User: The target is a DUF2141 domain-containing protein from Flavobacterium indicum, paired with a 73-residue minibinder.

Target sequence: MRNLIFFIILSFAMSSKAQNKLTIEVNGFNNDKGQLILGICDKEVQFLKEFTYKKIEKITNGKVLVVFDNIPSGEYAVSLFHDENNNNNLDTNEYGMPIEKFGFSNNAKGKFGPPKYNDAKISINQNTEIKISLN

Starting binder: MKYGEKIHPWVQQPKKGGLPKIVFLAKYRDPETGEERWKKFGEIIIKPSYSEEELDEKFEKEYAEVEKKVKAQ

Where is the site?

Expert: It consists mostly of two target loop stretches, Asn93 to Ile99 and Lys111 to Lys116, faced by the binder's three strands and helix. Residues numbered above 73 are the target's, and every replacement is in the binder. All structures and outcomes here are computed, with no experiment behind them.

User: What does Phe59 to Leu do in the helix?

Expert: Predicted affinity is about unchanged, so the baseline stays. Phe59 lies against target Lys111 and Phe112, while the smaller Leu reaches only Phe112. Keeping a hydrophobic partner for that ring may be enough here.

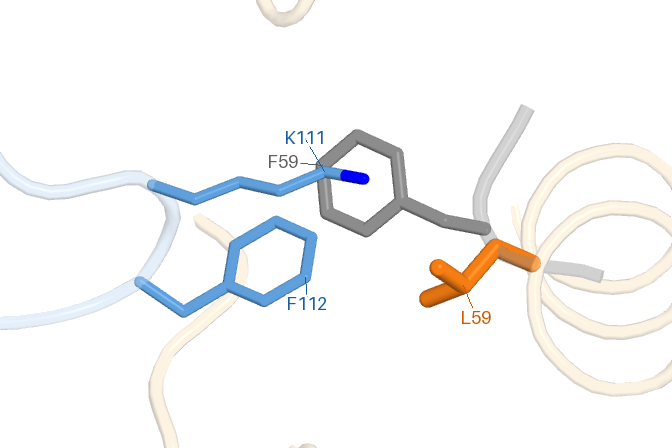
Phe59 to Leu beside target Lys111 and Phe112, with the old side chain gray, the new one orange and target residues blue. Dashes in these pictures mark polar contacts in a single prediction; the text follows the consensus of the predictions, so the two can differ.

User: And Val11 to Thr, in the first strand?

Expert: Computed binding goes up, making this the baseline. Thr keeps Val's backbone-to-backbone hydrogen bond with target Phe112 and trades a nonpolar contact for a further hydrogen bond to that backbone. Its hydroxyl probably explains the gain, though binder Pro9 and Leu55 also come to touch Phe112.

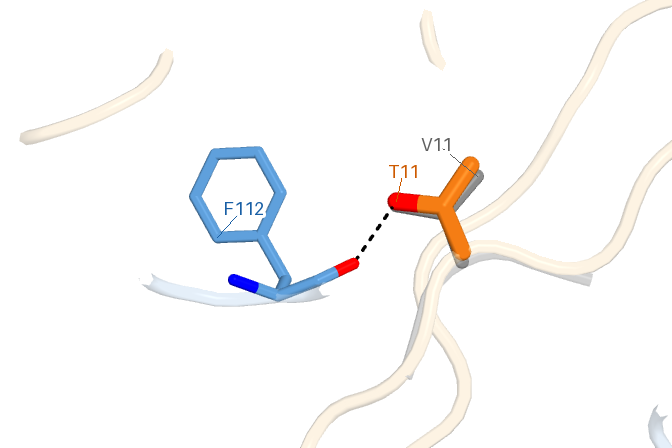
Val11 to Thr beside target Phe112.

User: What about Asp56 to Glu with Phe59 to Tyr?

Expert: The pair is disfavored by the calculation. Glu keeps the salt bridge to target Lys111, and Tyr keeps Phe's partners. Elsewhere, binder Pro9 loses Phe112 and Val23 loses Tyr95, so the larger side chains may shift the fit.

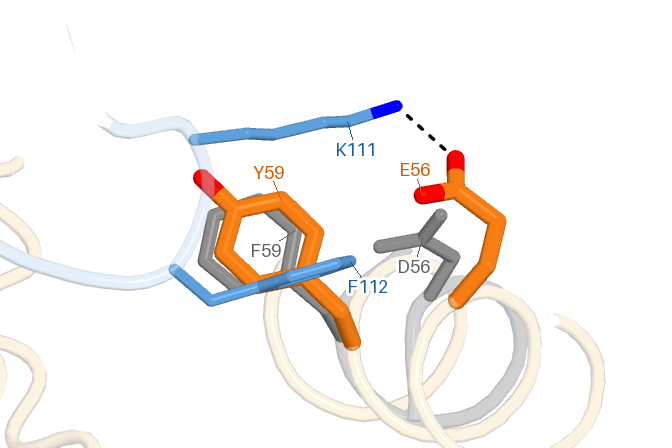
Asp56 to Glu and Phe59 to Tyr near target Lys111 and Phe112.

User: How do Pro9 to Ala and Gln12 to Glu fare?

Expert: They are predicted to stabilize the complex, and both enter the baseline. Position 9 still touches target Phe112 and position 12 still touches Tyr95, so contacts don't explain the gain. Ala restores a backbone NH and Glu adds negative charge, but their effects can't be separated.

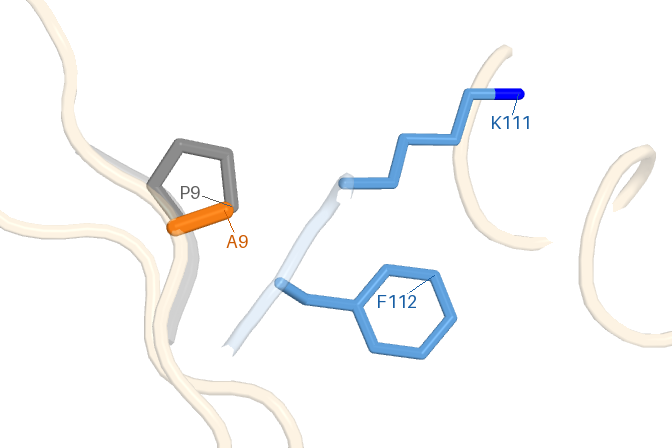
Pro9 to Ala near target Lys111 and Phe112.

User: Suppose Leu25 goes to Met and Phe59 to Asn?

Expert: Predicted affinity falls. In the second strand, Met keeps Leu's contacts with target Tyr95 and Met97, but the small, polar Asn loses Lys111. The baseline's salt bridges from binder Glu52 to Lys116 and Glu60 to Lys111 also vanish, suggesting a less settled helix.

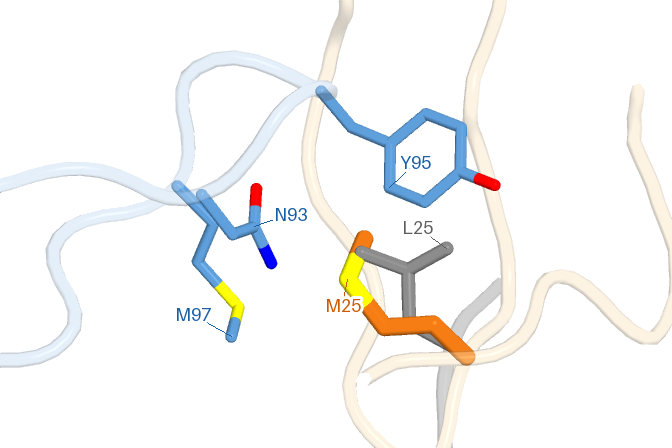
Leu25 to Met near target Asn93, Tyr95 and Met97.

User: What happens with His8 to Trp, Ile22 to Trp and Phe59 to Tyr?

Expert: Computed binding drops sharply. All three keep their partners, and Trp8 reaches target Asn135 as well as Met97. However, binder Leu55 loses Phe112, and the Glu52 and Glu60 salt bridges break. Added bulk around Phe112 may displace the helix.

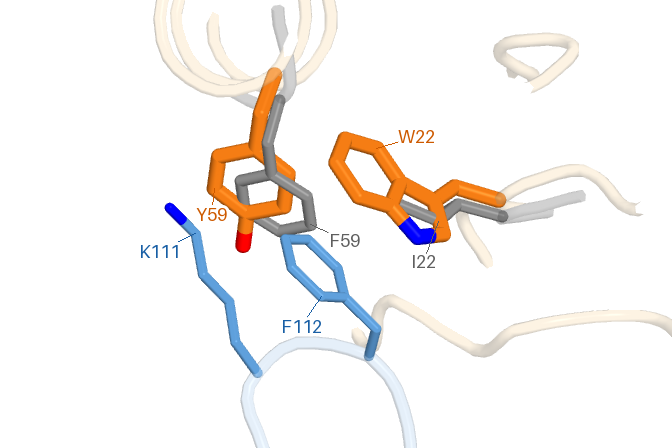
Ile22 to Trp and Phe59 to Tyr near target Lys111 and Phe112.

User: And Leu25 to Tyr, Glu52 to Asn and Leu55 to Met?

Expert: The calculation strongly disfavors this design. The original residues touch target Tyr95 and Met97, Lys116, and Phe112, respectively. The variant can't be placed reliably, so its contacts are unknown. Crowding at 25 and lost charge at 52 are possible causes.

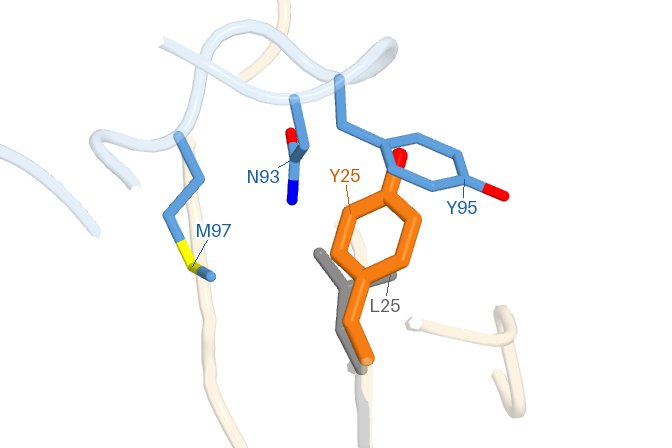
Leu25 to Tyr, laid onto the earlier design's pose, near target Asn93, Tyr95 and Met97.

User: What about Asp56 to Tyr alone?

Expert: Computed binding holds about level, and the baseline keeps Asp. The salt bridge to target Lys111 gives way to a ring resting against Lys111 and Phe112, which seems an even trade.

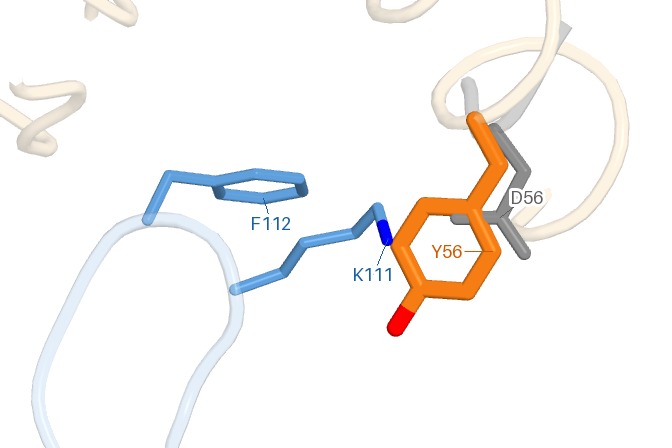
Asp56 to Tyr beside target Lys111 and Phe112.

User: How about Thr11 to Val, Ile22 to Leu and Phe59 to Lys?

Expert: Predicted affinity falls steeply. Position 11 loses its hydrogen bonds to target Phe112, while binder Ala9 forms a backbone bond with Gly113, suggesting that the strand slips. Leu22 and Lys59 still touch Phe112, but neither Lys59 nor Asp56 holds Lys111, perhaps through repulsion between the lysines. Val11 makes the backbone bond in the starting design, so it is unlikely to be the whole cause.

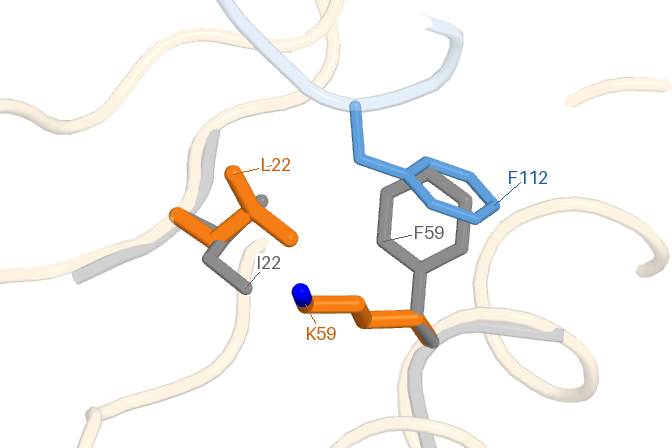
Ile22 to Leu and Phe59 to Lys near target Phe112, with the old binder laid onto the new pose.

User: What do Trp38 to Tyr, Phe59 to Tyr and Lys61 to Glu do?

Expert: This design is favored by the calculation and becomes the baseline. In the third strand, Tyr38 keeps Trp's contact with target Met97 but gives up Asn93. Tyr59 retains Lys111 and Phe112, and position 61 stays off the target. Contacts offer no clear explanation, though extra negative charge could suit the site's lysines. Tyr59 also appears in disfavored designs, so no single replacement can be credited.

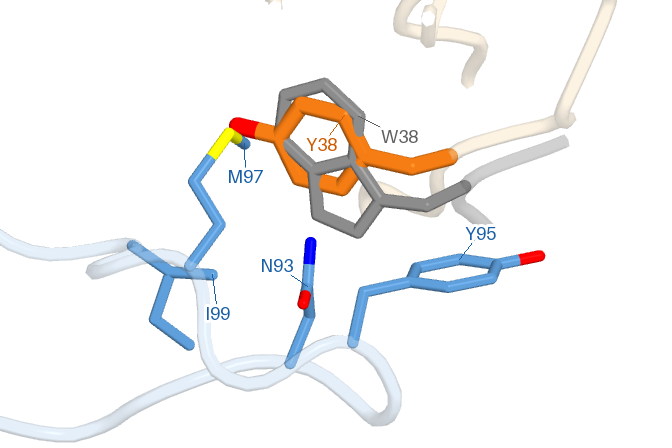
Trp38 to Tyr near target Asn93, Tyr95, Met97 and Ile99.

User: And Glu12 to Asp, Tyr38 to Ile and Glu52 to Leu?

Expert: They are predicted to destabilize the complex substantially. Asp12 still meets target Tyr95, but Ile38 leaves Met97 and only grazes Asn93, and uncharged Leu52 can't bridge to Lys116. Binder Ala9 and Leu55 also lose Phe112, so both loop stretches appear less firmly held.

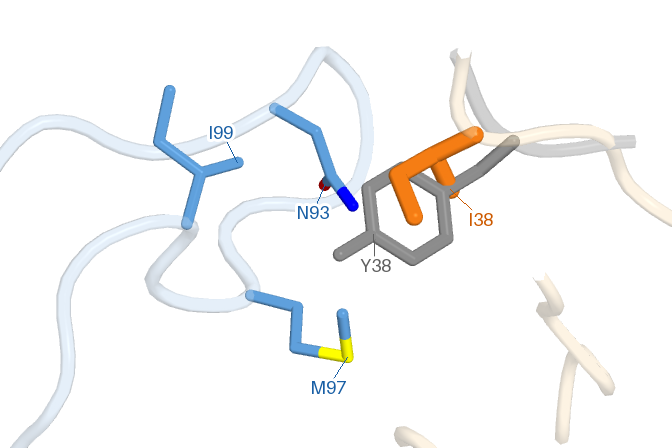
Tyr38 to Ile near target Asn93, Met97 and Ile99.

User: What does Lys68 to Glu do, late in the helix?

Expert: Computed binding goes down. Neither side chain makes lasting contact with the target, so the interface doesn't explain it. Added negative charge is evidently not favored everywhere.

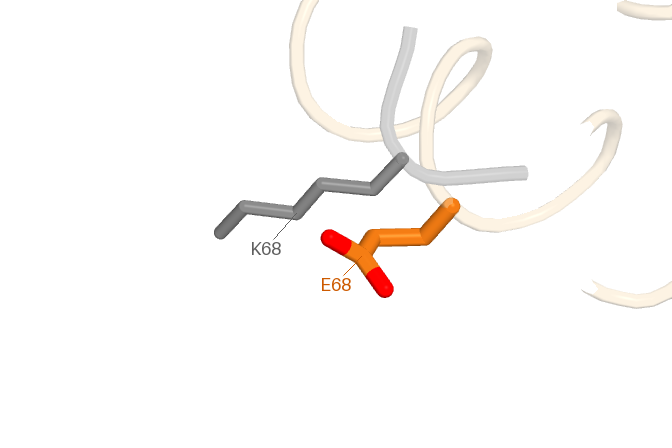
Lys68 to Glu, with no target residue close enough to draw.

User: And Glu60 to Arg?

Expert: There is a large fall in predicted affinity. Glu60 forms a salt bridge with target Lys111, whereas Arg stays clear of the target, plausibly repelled. Binder Tyr59 also loses Lys111, Glu52 loses Lys116 and Ala9 loses Phe112. This lone replacement suggests that the Glu60 bridge steadies its surroundings.

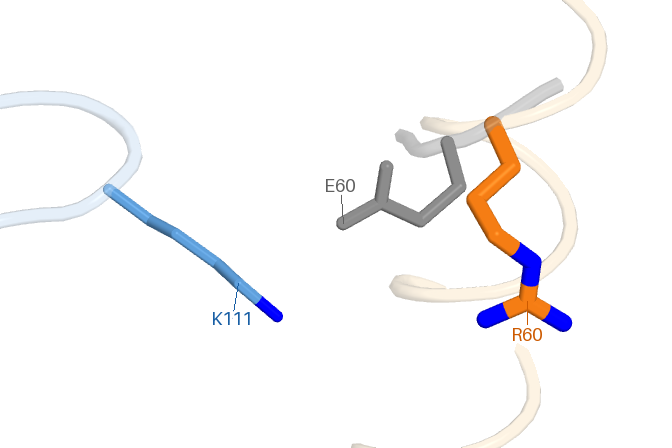
Glu60 to Arg near target Lys111.

User: How do Leu25 to Glu, Tyr38 to Arg and Leu55 to Gln fare?

Expert: The calculation heavily disfavors them. The old side chains cover target Tyr95, Met97 and Phe112, and the variant has no dependable placement from which to read contacts. Charged or polar groups probably suit these largely nonpolar surfaces poorly.

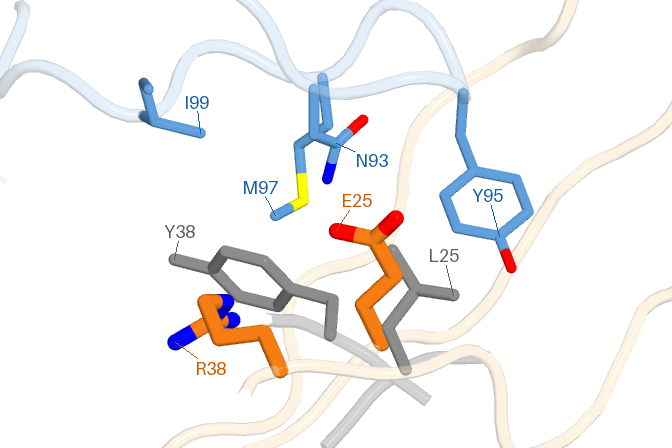
Leu25 to Glu and Tyr38 to Arg, laid onto the earlier design's pose, near target Asn93, Tyr95, Met97 and Ile99.

User: What about His8 to Asn with Lys68 to Glu?

Expert: Predicted affinity declines. Asn8 touches target Met97 as His does, and Glu68 remains away from the target. Since Glu68 is disfavored by itself, Asn8 need not be responsible.

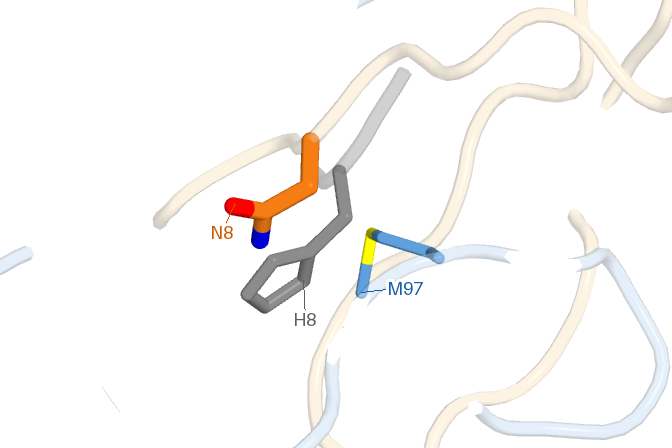
His8 to Asn beside target Met97.

User: And Lys47 to Glu, in a binder loop?

Expert: The calculation is essentially indifferent, so Lys stays. Neither residue engages the target, which fits the tolerance for either charge.

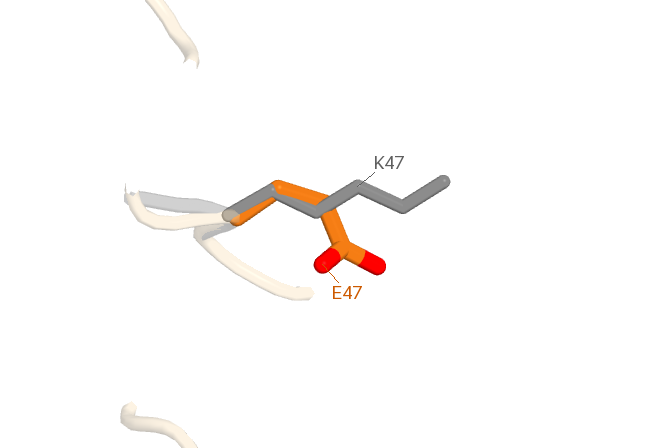
Lys47 to Glu, with no target residue near enough to show.

User: What happens with Glu12 to Asp, Lys40 to Ser and Asp56 to Glu?

Expert: Computed binding goes down markedly. Positions 12 and 40 still touch target Tyr95, and Glu56 keeps the salt bridge to Lys111, so the contacts leave the drop unexplained. The shorter Asp and Ser may cover Tyr95 less well.

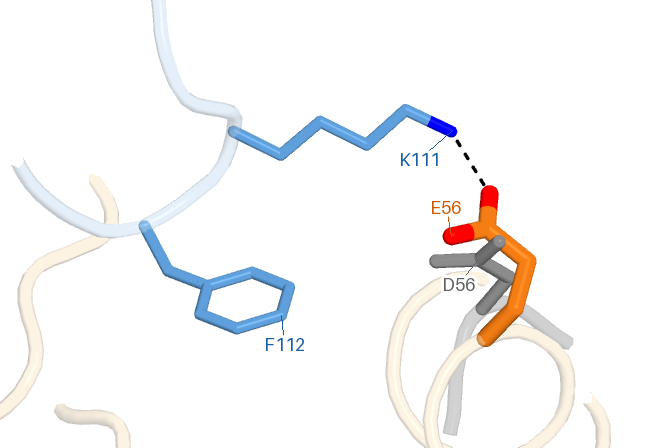
Asp56 to Glu near target Lys111 and Phe112.

User: Which design is best overall?

Expert: It is the one carrying Pro9 to Ala, Val11 to Thr, Gln12 to Glu, Trp38 to Tyr, Phe59 to Tyr and Lys61 to Glu. Its predicted binding is far better than the starting design's, and its interface is modelled with confidence.

Final binder: MKYGEKIHAWTEQPKKGGLPKIVFLAKYRDPETGEERYKKFGEIIIKPSYSEEELDEKYEEEYAEVEKKVKAQ

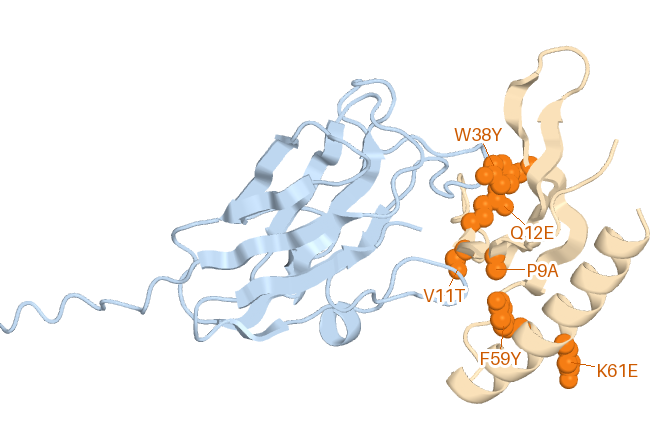
The whole final complex, with the target pale blue, the binder pale orange and side chains that differ from the start as orange spheres.

User: So what does this target want from a binder?

Expert: The predictions favor a first strand that hydrogen-bonds to both loop stretches. Binder Thr11 bonds to the backbone of target Phe112. Binder Trp10, never varied, bonds to the Gly96 backbone and rests against Met97, Pro98, Gly113 and Pro114.

They also favor largely nonpolar cover for target Phe112, from binder Ala9, Ile22, Leu55 and an aromatic at 59, where Leu does about as well as Phe. Target Tyr95 and Met97 are met by binder Leu25 and Tyr38, with His8, Glu12, Val23 and Lys40 around them. Acidic helix residues pair with the target's lysines: Glu60 and Asp56 with Lys111, and Glu52 with Lys116, although Tyr can stand in at 56.

The clearest things to avoid are Arg at 60 and, less severely, Glu at 68. The predictions also disfavor designs that crowd Phe112, put polar side chains at 25, 55 or 59 in place of the hydrophobic or aromatic ones, remove the acid at 52, or shorten the side chains around Tyr95, though that evidence comes only from combined replacements.